# Designing a minibinder around a peroxiredoxin's cysteine

At the centre of this binding site sits a cysteine, the residue peroxiredoxins use to break down peroxides. The target is a thioredoxin-dependent peroxiredoxin from Alphaproteobacteria, and the chain shown may be one domain of it. The binder is a 66-residue, three-helix minibinder.

Target sequence: MRLKIGDAITDMIIPDQDGQGVALSSLPGVHGAVIYFYPKDNTPGCTQEAKDFQCLVADFAQIGVNIVGVSRDAATAHVKFRTSQGLTFTLLSDQNGQLCEQFGVLREKTNFGKTAVGIVRSTFVVDTGGVVRKIYDDVRVKGHAEAVLADCRTLFAE

Starting binder sequence: DEFENEEELYELMQIMDNHIDFIEEYAKNEEELEEFIEEMKKEARKKKISKKAIEAFEKIIKKYLQ

Computed backbone of the complex, before any changes:
Amino acid sequence: MRLKIGDAITDMIIPDQDGQGVALSSLPGVHGAVIYFYPKDNTPGCTQEAKDFQCLVADFAQIGVNIVGVSRDAATAHVKFRTSQGLTFTLLSDQNGQLCEQFGVLREKTNFGKTAVGIVRSTFVVDTGGVVRKIYDDVRVKGHAEAVLADCRTLFAE
Amino acid sequence: DEFENEEELYELMQIMDNHIDFIEEYAKNEEELEEFIEEMKKEARKKKISKKAIEAFEKIIKKYLQ
Repeated sequence: MRLKIGDAITDMIIPDQDGQGVALSSLPGVHGAVIYFYPKDNTPGCTQEAKDFQCLVADFAQIGVNIVGVSRDAATAHVKFRTSQGLTFTLLSDQNGQLCEQFGVLREKTNFGKTAVGIVRSTFVVDTGGVVRKIYDDVRVKGHAEAVLADCRTLFAE
Repeated sequence: DEFENEEELYELMQIMDNHIDFIEEYAKNEEELEEFIEEMKKEARKKKISKKAIEAFEKIIKKYLQ
């Protein structure tokens, strides 16, 4: 079952890069949050996506929007990824997949005559009530962070 | 060793994204890992990605996966 625009996310506690439990309800800034899901720390695509969002962190902050990244990597891997790439936004460690399951981003993939389960690159924009305002499914990295910023500016215009 | 253009870089990123879950599940040793790397290179050649970009990408993949 997938979230749709207008759904409210169910709150839960997920450890951040420091191993600290973070409630999903605490993620939004003044107006909302961008919660993006990526397959794996340190792959070229995931690195570029993280750098793209980092480049825009101040612009998102100007419109009251926090950025949060999610993968199934361990919290200790997230610390290393944040340090090596100069990231300042929160990375959540969803090792058991509960957060990914709620958002419907952990899927079975079939390719090369084989089957694997993994995160489909996805982004969700939520408001302060945890209500989904925008969904980006099966994301291609090129231009994505800028498109999300543009959409957030429209969504949260005051 | 630099990528020649932005389009090649994003195509290579997508190729790795398409393989990473399979590499993690199925590549149990160095030989199997090399098989996945060669498959990614074959896909890149089919998409007409330059030899220089493929070589640079292979170095990045090996650093990540080893």

The cysteine is Cys46. Around it the target offers a small, greasy patch at Pro44 and Gly45, a loop with Lys40, Asn42 and Thr43, and a strand region running from Lys109 to Ile119, where Phe112 stands out. Positive charges ring the site: Lys40, Lys109, Lys114, Arg121, Arg140 and Lys142.

The starting binder meets this surface mostly with helix 1. Its Met13 and Met16 cover Pro44, its Phe22 spreads over the strands, and its acidic residues face the target's positive charges. From helix 3, Tyr64 reaches the Lys40 loop.

Everything said here about structure or binding comes from computation, not from experiments. Each mutant is compared with the working design, the best one so far.

## 1. Glutamate 35 to arginine, tyrosine 64 to phenylalanine

Taken on its own, this double mutant may well bind the target more tightly than the working design, by prediction, so both swaps are kept. Residue 35, in helix 2, has no steady contact with the target before or after. Residue 64, in helix 3, packs against the target's Lys40, Asn42 and Thr43 as either tyrosine or phenylalanine. The tyrosine's hydroxyl had no listed hydrogen bond, so losing it probably costs little. The contacts don't show where the gain comes from, or which swap brings it.

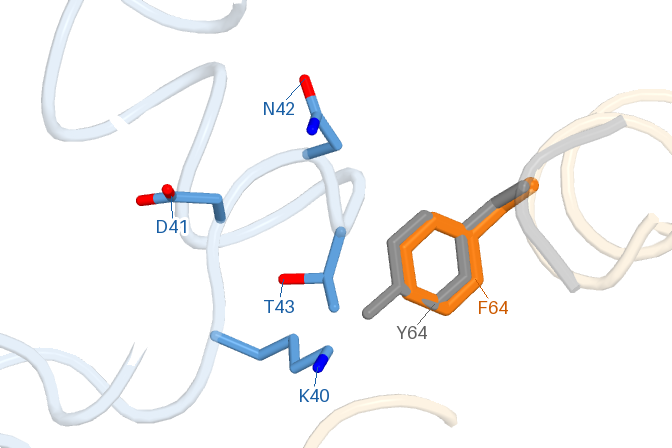
Close-up of tyrosine 64 to phenylalanine, with the old side chain in gray, the new one in orange and the target's Lys40, Asp41, Asn42 and Thr43 in blue. Throughout, dashed lines are the polar contacts of just the one model drawn; the text follows the consensus of the predictions, so the two can differ.

## 2. Methionine 16 to serine, phenylalanine 36 to leucine

Introducing this pair is predicted to lower the binder's affinity for the target by a wide margin, and the working design stays as it was. In helix 1, Met16 packs on the target's Pro44; Ser16 hardly reaches it. In helix 2, Leu36 picks up packing on Phe112 that Phe36 lacked. Ile61 also moves onto Pro44, while Arg35 comes near Lys114, another positive charge. A likely reason for the loss is that serine is too small and polar to replace methionine's greasy cover, though the two swaps were not tested apart.

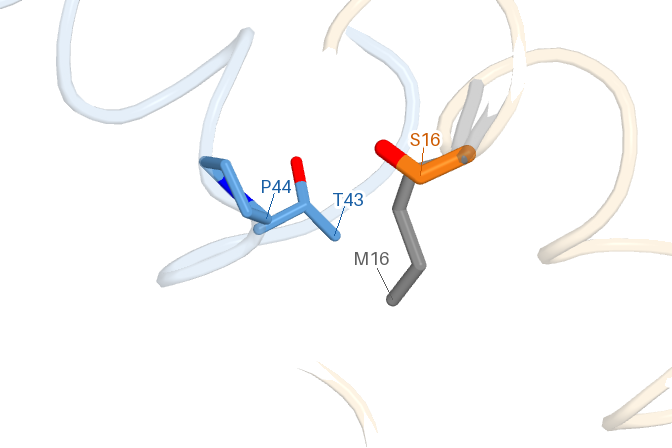
Close-up of methionine 16 to serine, beside the target's Thr43 and Pro44.

## 3. Asparagine 18 to glutamate, isoleucine 20 to leucine

With these two helix 1 swaps, the binder is predicted to bind the target about as tightly as before, and neither is adopted. Residue 18 only grazes the target's Phe112, whether asparagine or glutamate. Ile20 packs on Lys40 and Thr43, while Leu20 keeps only Lys40. Leucine and isoleucine are equally greasy and alike in size, which may be why so little changes.

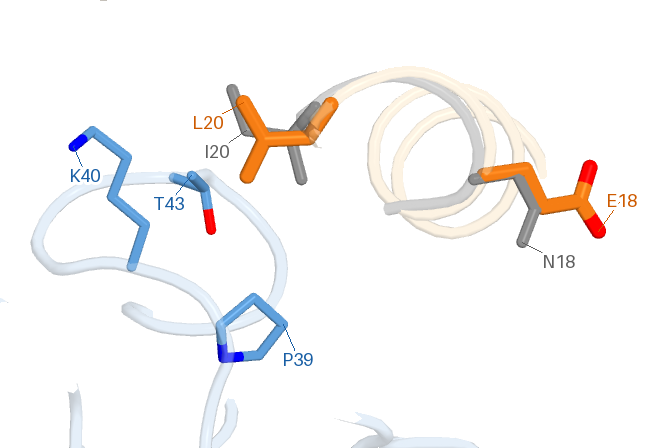
Close-up of isoleucine 20 to leucine and asparagine 18 to glutamate, with the target's Pro39, Lys40 and Thr43.

## 4. Glutamine 14 to tyrosine, histidine 19 to asparagine

Once the binder acquires both swaps, its complex with the target is predicted to be more stable, so both join the working design. Gln14 hydrogen-bonds to the target's Arg140 and packs on it. Tyr14 keeps the packing and hydrogen-bonds to Asp138 instead. Residue 19 packs on Phe112 before and after. Elsewhere, Glu6 gains a salt bridge with Lys142 and Phe36 now packs on Phe112. Tyrosine combines a broad ring with a polar hydroxyl, which plausibly suits this spot, but histidine 19 changed at the same time.

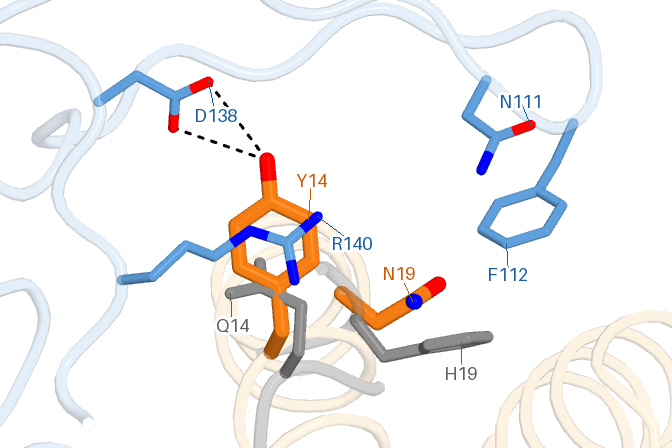
Close-up of glutamine 14 to tyrosine and histidine 19 to asparagine, with the target's Asn111, Phe112, Asp138 and Arg140.

## 5. Glutamate 11 to aspartate, glutamate 25 to lysine

Following these swaps, the target is predicted to be bound about as well as by the working design, which is left unchanged. Glu11 forms a salt bridge with the target's Arg140; the shorter Asp11 scarcely reaches it. Lys25 gains a hydrogen bond to the backbone of Thr115 and packs on Ala116, where Glu25 made only slight contact. Asp21 also comes to pack on Gly118. The lost salt bridge and the new contacts may roughly cancel out.

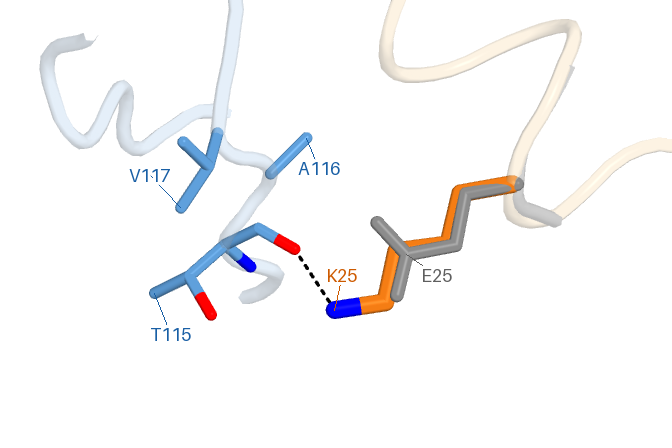
Close-up of glutamate 25 to lysine, near the target's Thr115, Ala116 and Val117.

## 6. Methionine 13 to threonine, phenylalanine 57 to leucine

This mutant is predicted to be a far weaker binder than the working design, so neither swap is kept. Met13, in helix 1, packs on the target's Pro44 and Gly45. Thr13 gains a hydrogen bond to the backbone of Gly45 but loses Pro44. In helix 3, Phe57 also packs on Pro44, and Leu57 only brushes it. Phe3 moves onto Pro44 and Leu9 onto Gln48, yet Glu6, Glu11 and Tyr14 lose their polar links to Lys142, Arg140 and Asp138. Both new side chains are smaller, which probably thins the cover over Pro44.

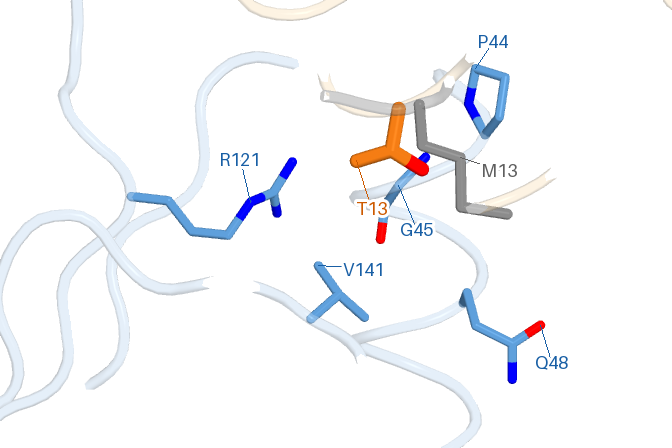
Close-up of methionine 13 to threonine, with the target's Pro44, Gly45, Gln48, Arg121 and Val141.

## 7. Glutamate 11 to aspartate, methionine 16 to phenylalanine, isoleucine 49 to valine

Taken on its own, this triple mutant may well bind the target more tightly than the working design, according to the prediction, and all three swaps are carried forward. Asp11 gives up Glu11's salt bridge with the target's Arg140. Phe16 packs on Thr43 and Pro44, just as Met16 did. Residue 49, in a loop, touches nothing on the target either way. Elsewhere, Glu7 packs on Lys142, Asp17 hydrogen-bonds to Thr43 and Asn19 hydrogen-bonds to Asn111. Phenylalanine is large and greasy enough to keep Pro44 covered, but the gain cannot be pinned on any one swap.

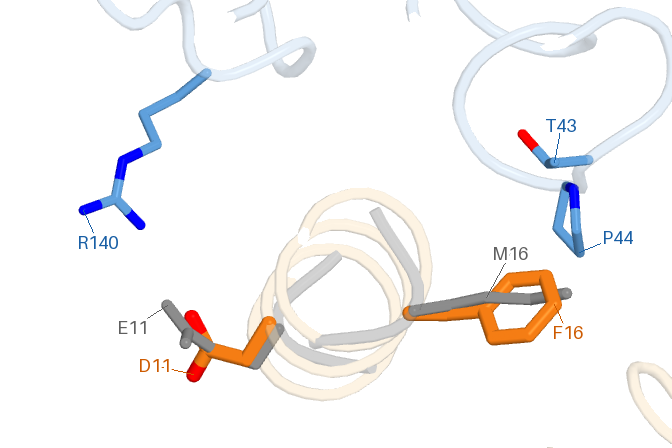
Close-up of methionine 16 to phenylalanine and glutamate 11 to aspartate, with the target's Thr43, Pro44 and Arg140.

## 8. Glutamate 32 to leucine, glutamate 55 to lysine

Introducing these swaps is predicted to lower the binder's affinity for the target sharply, and the working design stands. Neither position, one in helix 2 and one in helix 3, has a steady target contact before or after. The changes appear elsewhere: Asn19 and Phe22 both lose their packing on the target's Phe112, and Glu24 no longer packs on Lys40. Tyr14 gains packing on Asp138, and Ile20 on Thr43. The contacts don't explain how such distant swaps cause this.

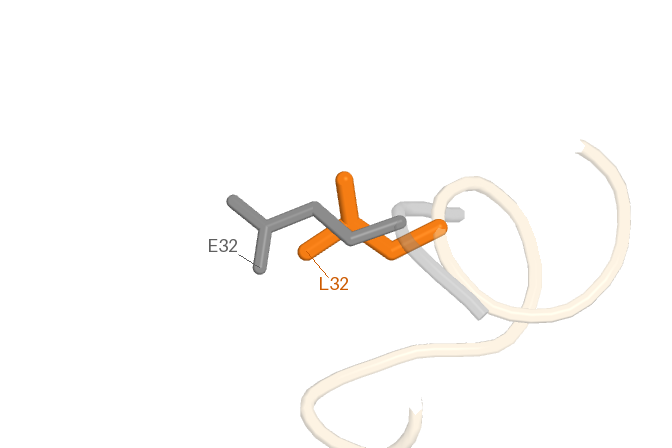
Close-up of glutamate 32 to leucine, where no target residue is close enough to be drawn.

## 9. Methionine 13 to phenylalanine, phenylalanine 22 to proline

With this pair, the binder is predicted to bind the target less tightly, and both swaps are dropped. Phe13 holds the same three target residues as Met13: Pro44, Gly45 and Gln48. Position 22 changes much more. Phe22 packs across seven target residues, from Lys109 to Ala116, and Pro22 keeps only Ala116. Asn19 also leaves Phe112, and Glu6 loses its salt bridge with Lys142. Asp17 trades its hydrogen bond to Thr43 for one from its backbone to Lys109. Proline is small and has no aromatic ring, so it probably leaves much of the strand surface uncovered.

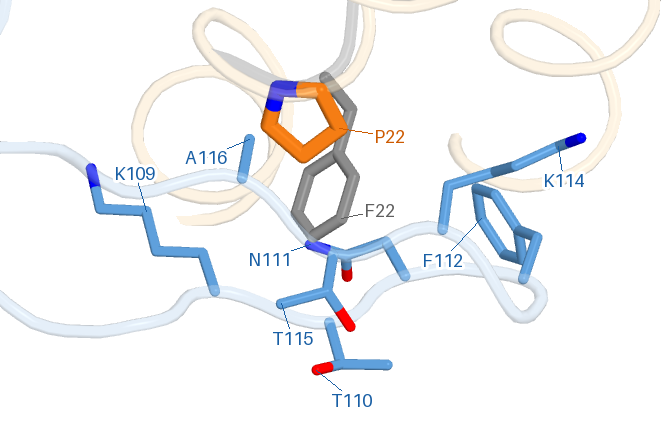
Close-up of phenylalanine 22 to proline, with the target's Lys109, Thr110, Asn111, Phe112, Lys114, Thr115 and Ala116.

## 10. Phenylalanine 57 to methionine, isoleucine 61 to leucine

If the binder acquires these two helix 3 swaps, its complex with the target is predicted to be far less stable, and the working design is unchanged. Phe57 packs on the target's Pro44, but Met57 has no steady contact. Residue 61 has none before or after. Glu7 stops packing on Lys142, and hydrogen bonds from Asp17 to Thr43 and from Glu43 to Asn111 disappear. Methionine lacks the aromatic ring that sat against Pro44, which may matter here, though leucine 61 could share the blame.

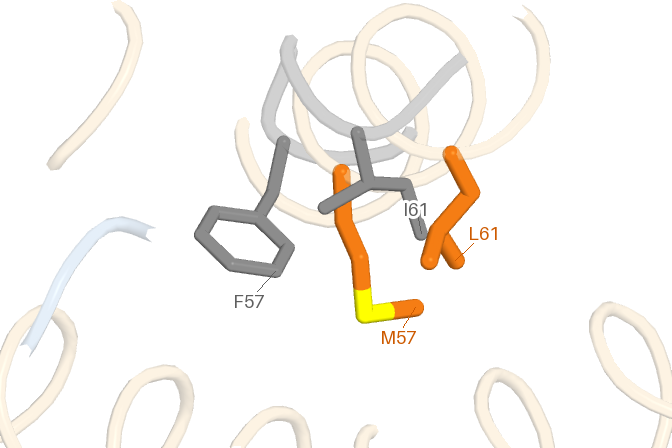
Close-up of phenylalanine 57 to methionine and isoleucine 61 to leucine, with the old binder laid onto the new pose and no target residue close enough to be drawn.

## 11. Aspartate 1 to serine, glutamate 39 to asparagine

Following these swaps, the target is predicted to be bound about as well as by the working design, and neither is taken up. Residue 1, at the start of the chain, has no steady target contact in either form. Residue 39, in helix 2, packs on the target's Phe112 as glutamate or as asparagine. Glu6 does lose its salt bridge with Lys142. Asparagine has no charge, but no salt bridge was listed for Glu39, so little is likely lost there.

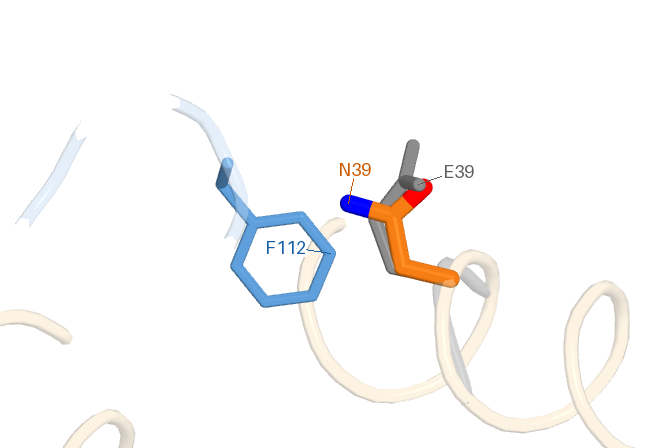
Close-up of glutamate 39 to asparagine, beside the target's Phe112.

## 12. Tyrosine 14 to phenylalanine, glutamate 24 to proline

This mutant is predicted to be a much weaker binder than the working design, which goes on as before. Phe14 still packs on the target's Arg140 but has no hydroxyl, and the hydrogen bond to Asp138 is gone. Glu24 both packs on Lys40 and forms a salt bridge with it; Pro24 does neither. Nearby, Phe22 leaves Phe112, and Tyr26 loses its packing on Thr115 and its hydrogen bond to that residue's backbone. Small new contacts by Ile20, Asp21 and Glu25 don't make up for this. Both swaps remove a polar link, a plausible cause of the drop.

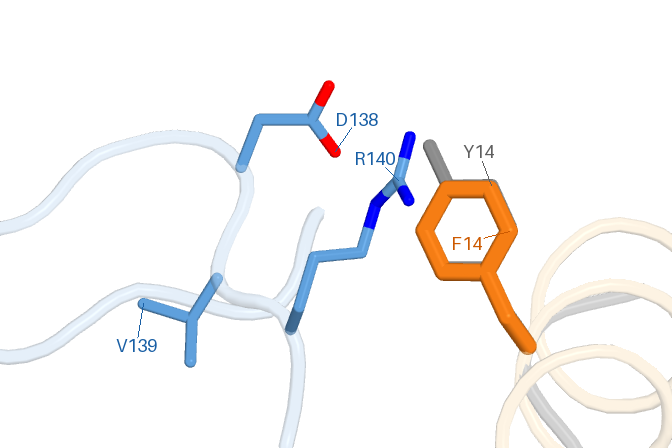
Close-up of tyrosine 14 to phenylalanine, with the target's Asp138, Val139 and Arg140.

## 13. Phenylalanine 36 to valine, phenylalanine 64 to aspartate

Taken on its own, this double mutant may well bind the target less tightly than the working design, the prediction suggests, so both swaps are set aside. Val36 still packs on the target's Phe112 but loses Lys114. Phe64 packs on Asn42 and Thr43, while Asp64 makes only faint contact with Asn42 and Pro44. Glu7 and Asn19 also lose packing, on Lys142 and Phe112. Aspartate is small and charged, so it probably cannot replace the ring's packing at position 64.

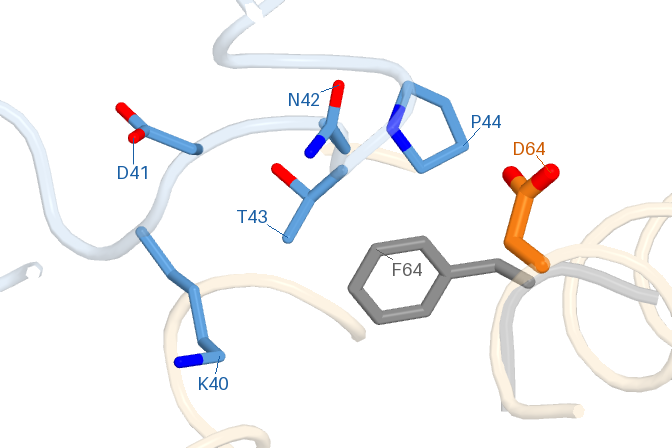
Close-up of phenylalanine 64 to aspartate, with the target's Lys40, Asp41, Asn42, Thr43 and Pro44.

## 14. Methionine 13 to isoleucine, isoleucine 61 to leucine

Introducing this pair is predicted to lower the binder's affinity for the target greatly, and the working design remains in place. Ile13 packs on the target's Pro44 and Gly45 but no longer on Gln48. Leu61 gains packing on Pro44. Meanwhile Glu6 and Glu7 lose contacts with Lys142, and Asp17 loses its hydrogen bond to Thr43. Isoleucine is shorter than methionine, which may explain the missing Gln48 contact. That alone seems modest for so large a drop, and the two swaps cannot be separated.

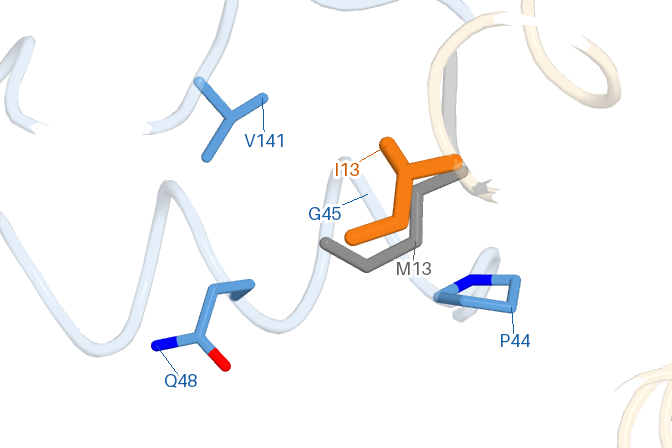
Close-up of methionine 13 to isoleucine, with the target's Pro44, Gly45, Gln48 and Val141.

## 15. Phenylalanine 36 to isoleucine, phenylalanine 64 to histidine

With these swaps, the binder is predicted to bind the target about as tightly as before, and neither is adopted. Ile36 keeps its packing on the target's Phe112 and loses Lys114, just as valine did. His64 still packs on Asn42 and Thr43, and adds a hydrogen bond to the backbone of Asn42. Asn19 no longer packs on Phe112. Histidine is both aromatic and polar, so it can probably stand in for phenylalanine at 64 where aspartate could not.

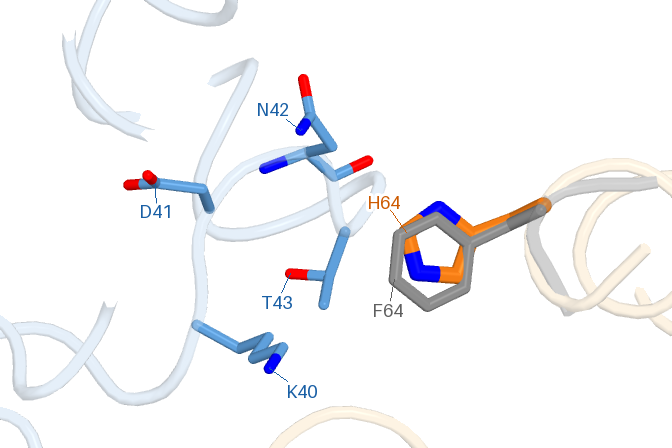
Close-up of phenylalanine 64 to histidine, with the target's Lys40, Asp41, Asn42 and Thr43.

## 16. Tyrosine 14 to arginine, phenylalanine 22 to asparagine

Once the binder acquires both swaps, its complex with the target is predicted to be about as stable as before, so the working design keeps its tyrosine and phenylalanine. Arg14 forms a salt bridge with the target's Asp138 and still packs on Arg140, despite the like charge there. Asn22 gives up most of Phe22's packing but hydrogen-bonds to the backbone of Lys109, Thr115 and Ala116. Asn19 and Glu43 lose their hydrogen bonds to Asn111, while Asn18 gains one through its own backbone. New polar links probably offset the lost aromatic surface.

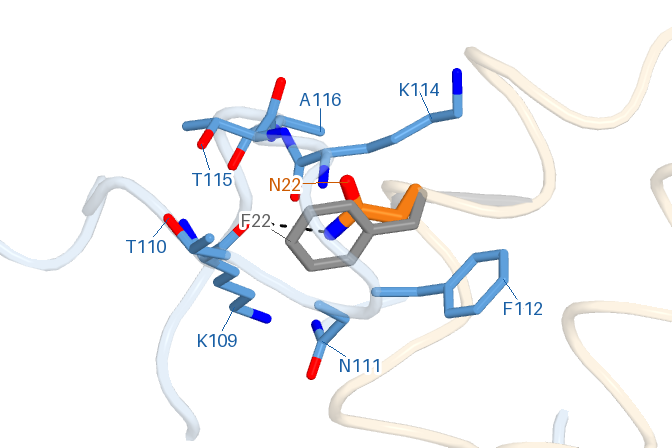
Close-up of phenylalanine 22 to asparagine, with the target's Lys109, Thr110, Asn111, Phe112, Lys114, Thr115 and Ala116.

## 17. Glutamate 6 to asparagine, glutamate 24 to arginine

Following these helix 1 swaps, the target is predicted to be bound worse than by the working design, which stays the same. Glu6 forms a salt bridge with the target's Lys142, and Asn6 has no steady contact. Arg24 still packs on Lys40, but a salt bridge has become two positive charges side by side. Asn19 and Glu43 also lose their hydrogen bonds to Asn111. Removing negative charge from a binder that faces so many lysines and arginines is a likely cause.

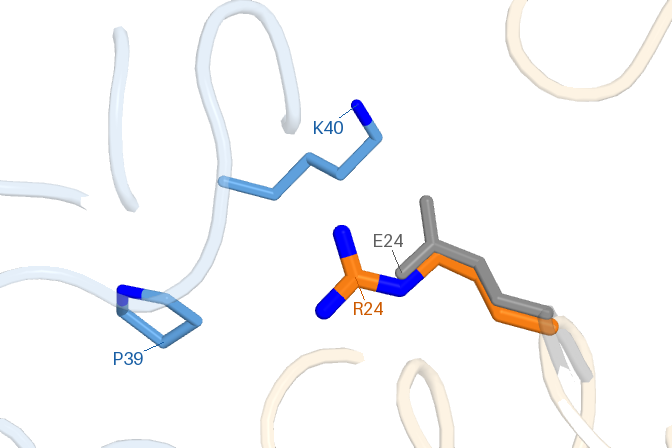
Close-up of glutamate 24 to arginine, with the target's Pro39 and Lys40.

## 18. Phenylalanine 22 to glutamate, glutamate 43 to glutamine

This mutant is predicted to be a weaker binder than the working design, and neither swap is kept. Glu22 packs on three of the target's residues, Lys109, Asn111 and Ala116, and hydrogen-bonds to Asn111. Phe22 packed on seven. In helix 2, Glu43 hydrogen-bonds to Asn111, whereas Gln43 only skims Phe112. Phe36 also stops packing on Lys114. One hydrogen bond from Glu22 is probably too little to repay the loss of a broad aromatic ring.

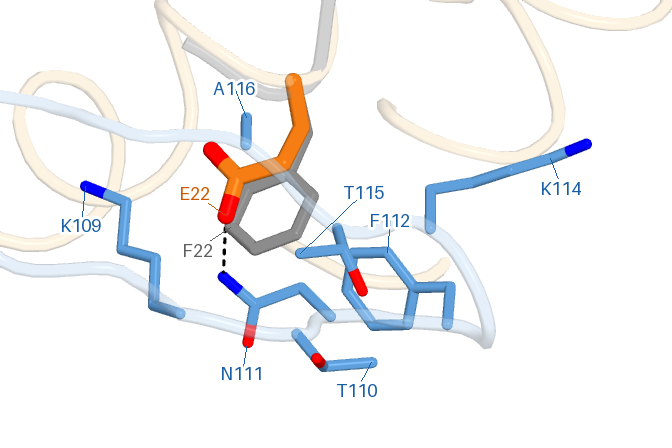
Close-up of phenylalanine 22 to glutamate, with the target's Lys109, Thr110, Asn111, Phe112, Lys114, Thr115 and Ala116.

## 19. Aspartate 17 to leucine, phenylalanine 64 to isoleucine

Taken on its own, this double mutant may well bind the target far less tightly than the working design, by prediction, and both swaps are rejected. Asp17, in helix 1, has a salt bridge with the target's Arg121 and a hydrogen bond to Thr43. Phe64 packs on Asn42 and Thr43. For the mutant, the model settles on no reliable placement, so its new contacts cannot be read. Leucine has no charge to pair with Arg121, which may be part of the problem.

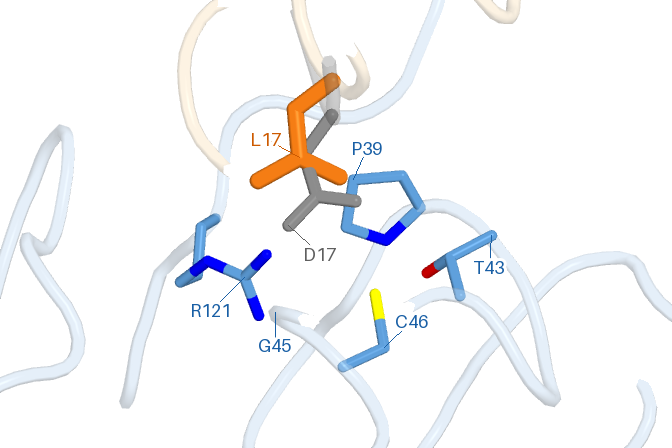
Close-up of aspartate 17 to leucine, with the target's Pro39, Thr43, Gly45, Cys46 and Arg121.

## The best design

The best design overall is the working design as it stood after the seventh mutant. It differs from the start at seven positions: Tyr14, Asn19, Arg35, Phe64, Asp11, Phe16 and Val49. It is predicted to bind far better than the starting binder, through an interface modelled with confidence.

Final binder sequence: DEFENEEELYDLMYIFDNNIDFIEEYAKNEEELERFIEEMKKEARKKKVSKKAIEAFEKIIKKFLQ

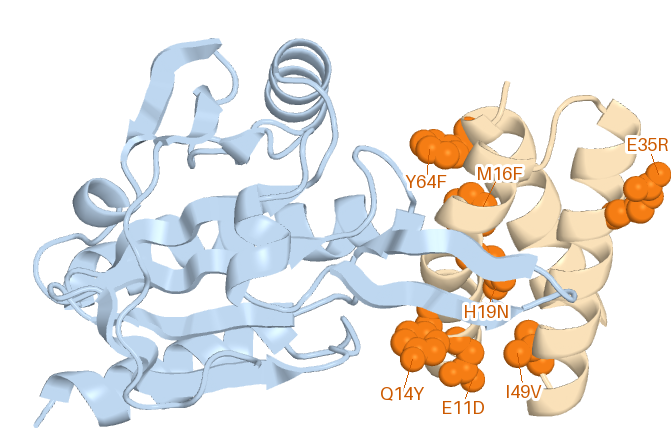
The whole final complex, with the target in pale blue, the binder in pale orange and the side chains that differ from the start as orange spheres.

## What this target wants from a binder

The predictions favor a greasy cluster over the target's Pro44, built from Met13, Phe16 and Phe57. Serine at 16 and smaller or non-aromatic residues at 57 all came with large predicted losses, though always alongside another swap. No replacement for Met13 came out ahead, even phenylalanine, which kept its contacts.

Over the strands, position 22 favors a broad aromatic ring. Asparagine may serve if it bonds to the target's backbone, but proline and glutamate look poor. Position 64 favors a flat ring, phenylalanine or histidine, over aspartate and perhaps isoleucine. At 14, a side chain that packs on Arg140 and also reaches Asp138 looks best.

Around the edge, the predictions favor negative charge: Asp17 facing Arg121, Glu24 facing Lys40, Asp21 facing Lys109, and Glu6 and Glu7 facing Lys142. Glu24 should not become proline or arginine. The Glu6 salt bridge alone may matter less, since it vanished once without a clear predicted loss.

Finally, be wary of positions that touch nothing. Leucine at 61 appeared in two mutants with large predicted losses, and the paired swaps at 32 and 55 were just as costly, for reasons the contacts don't reveal.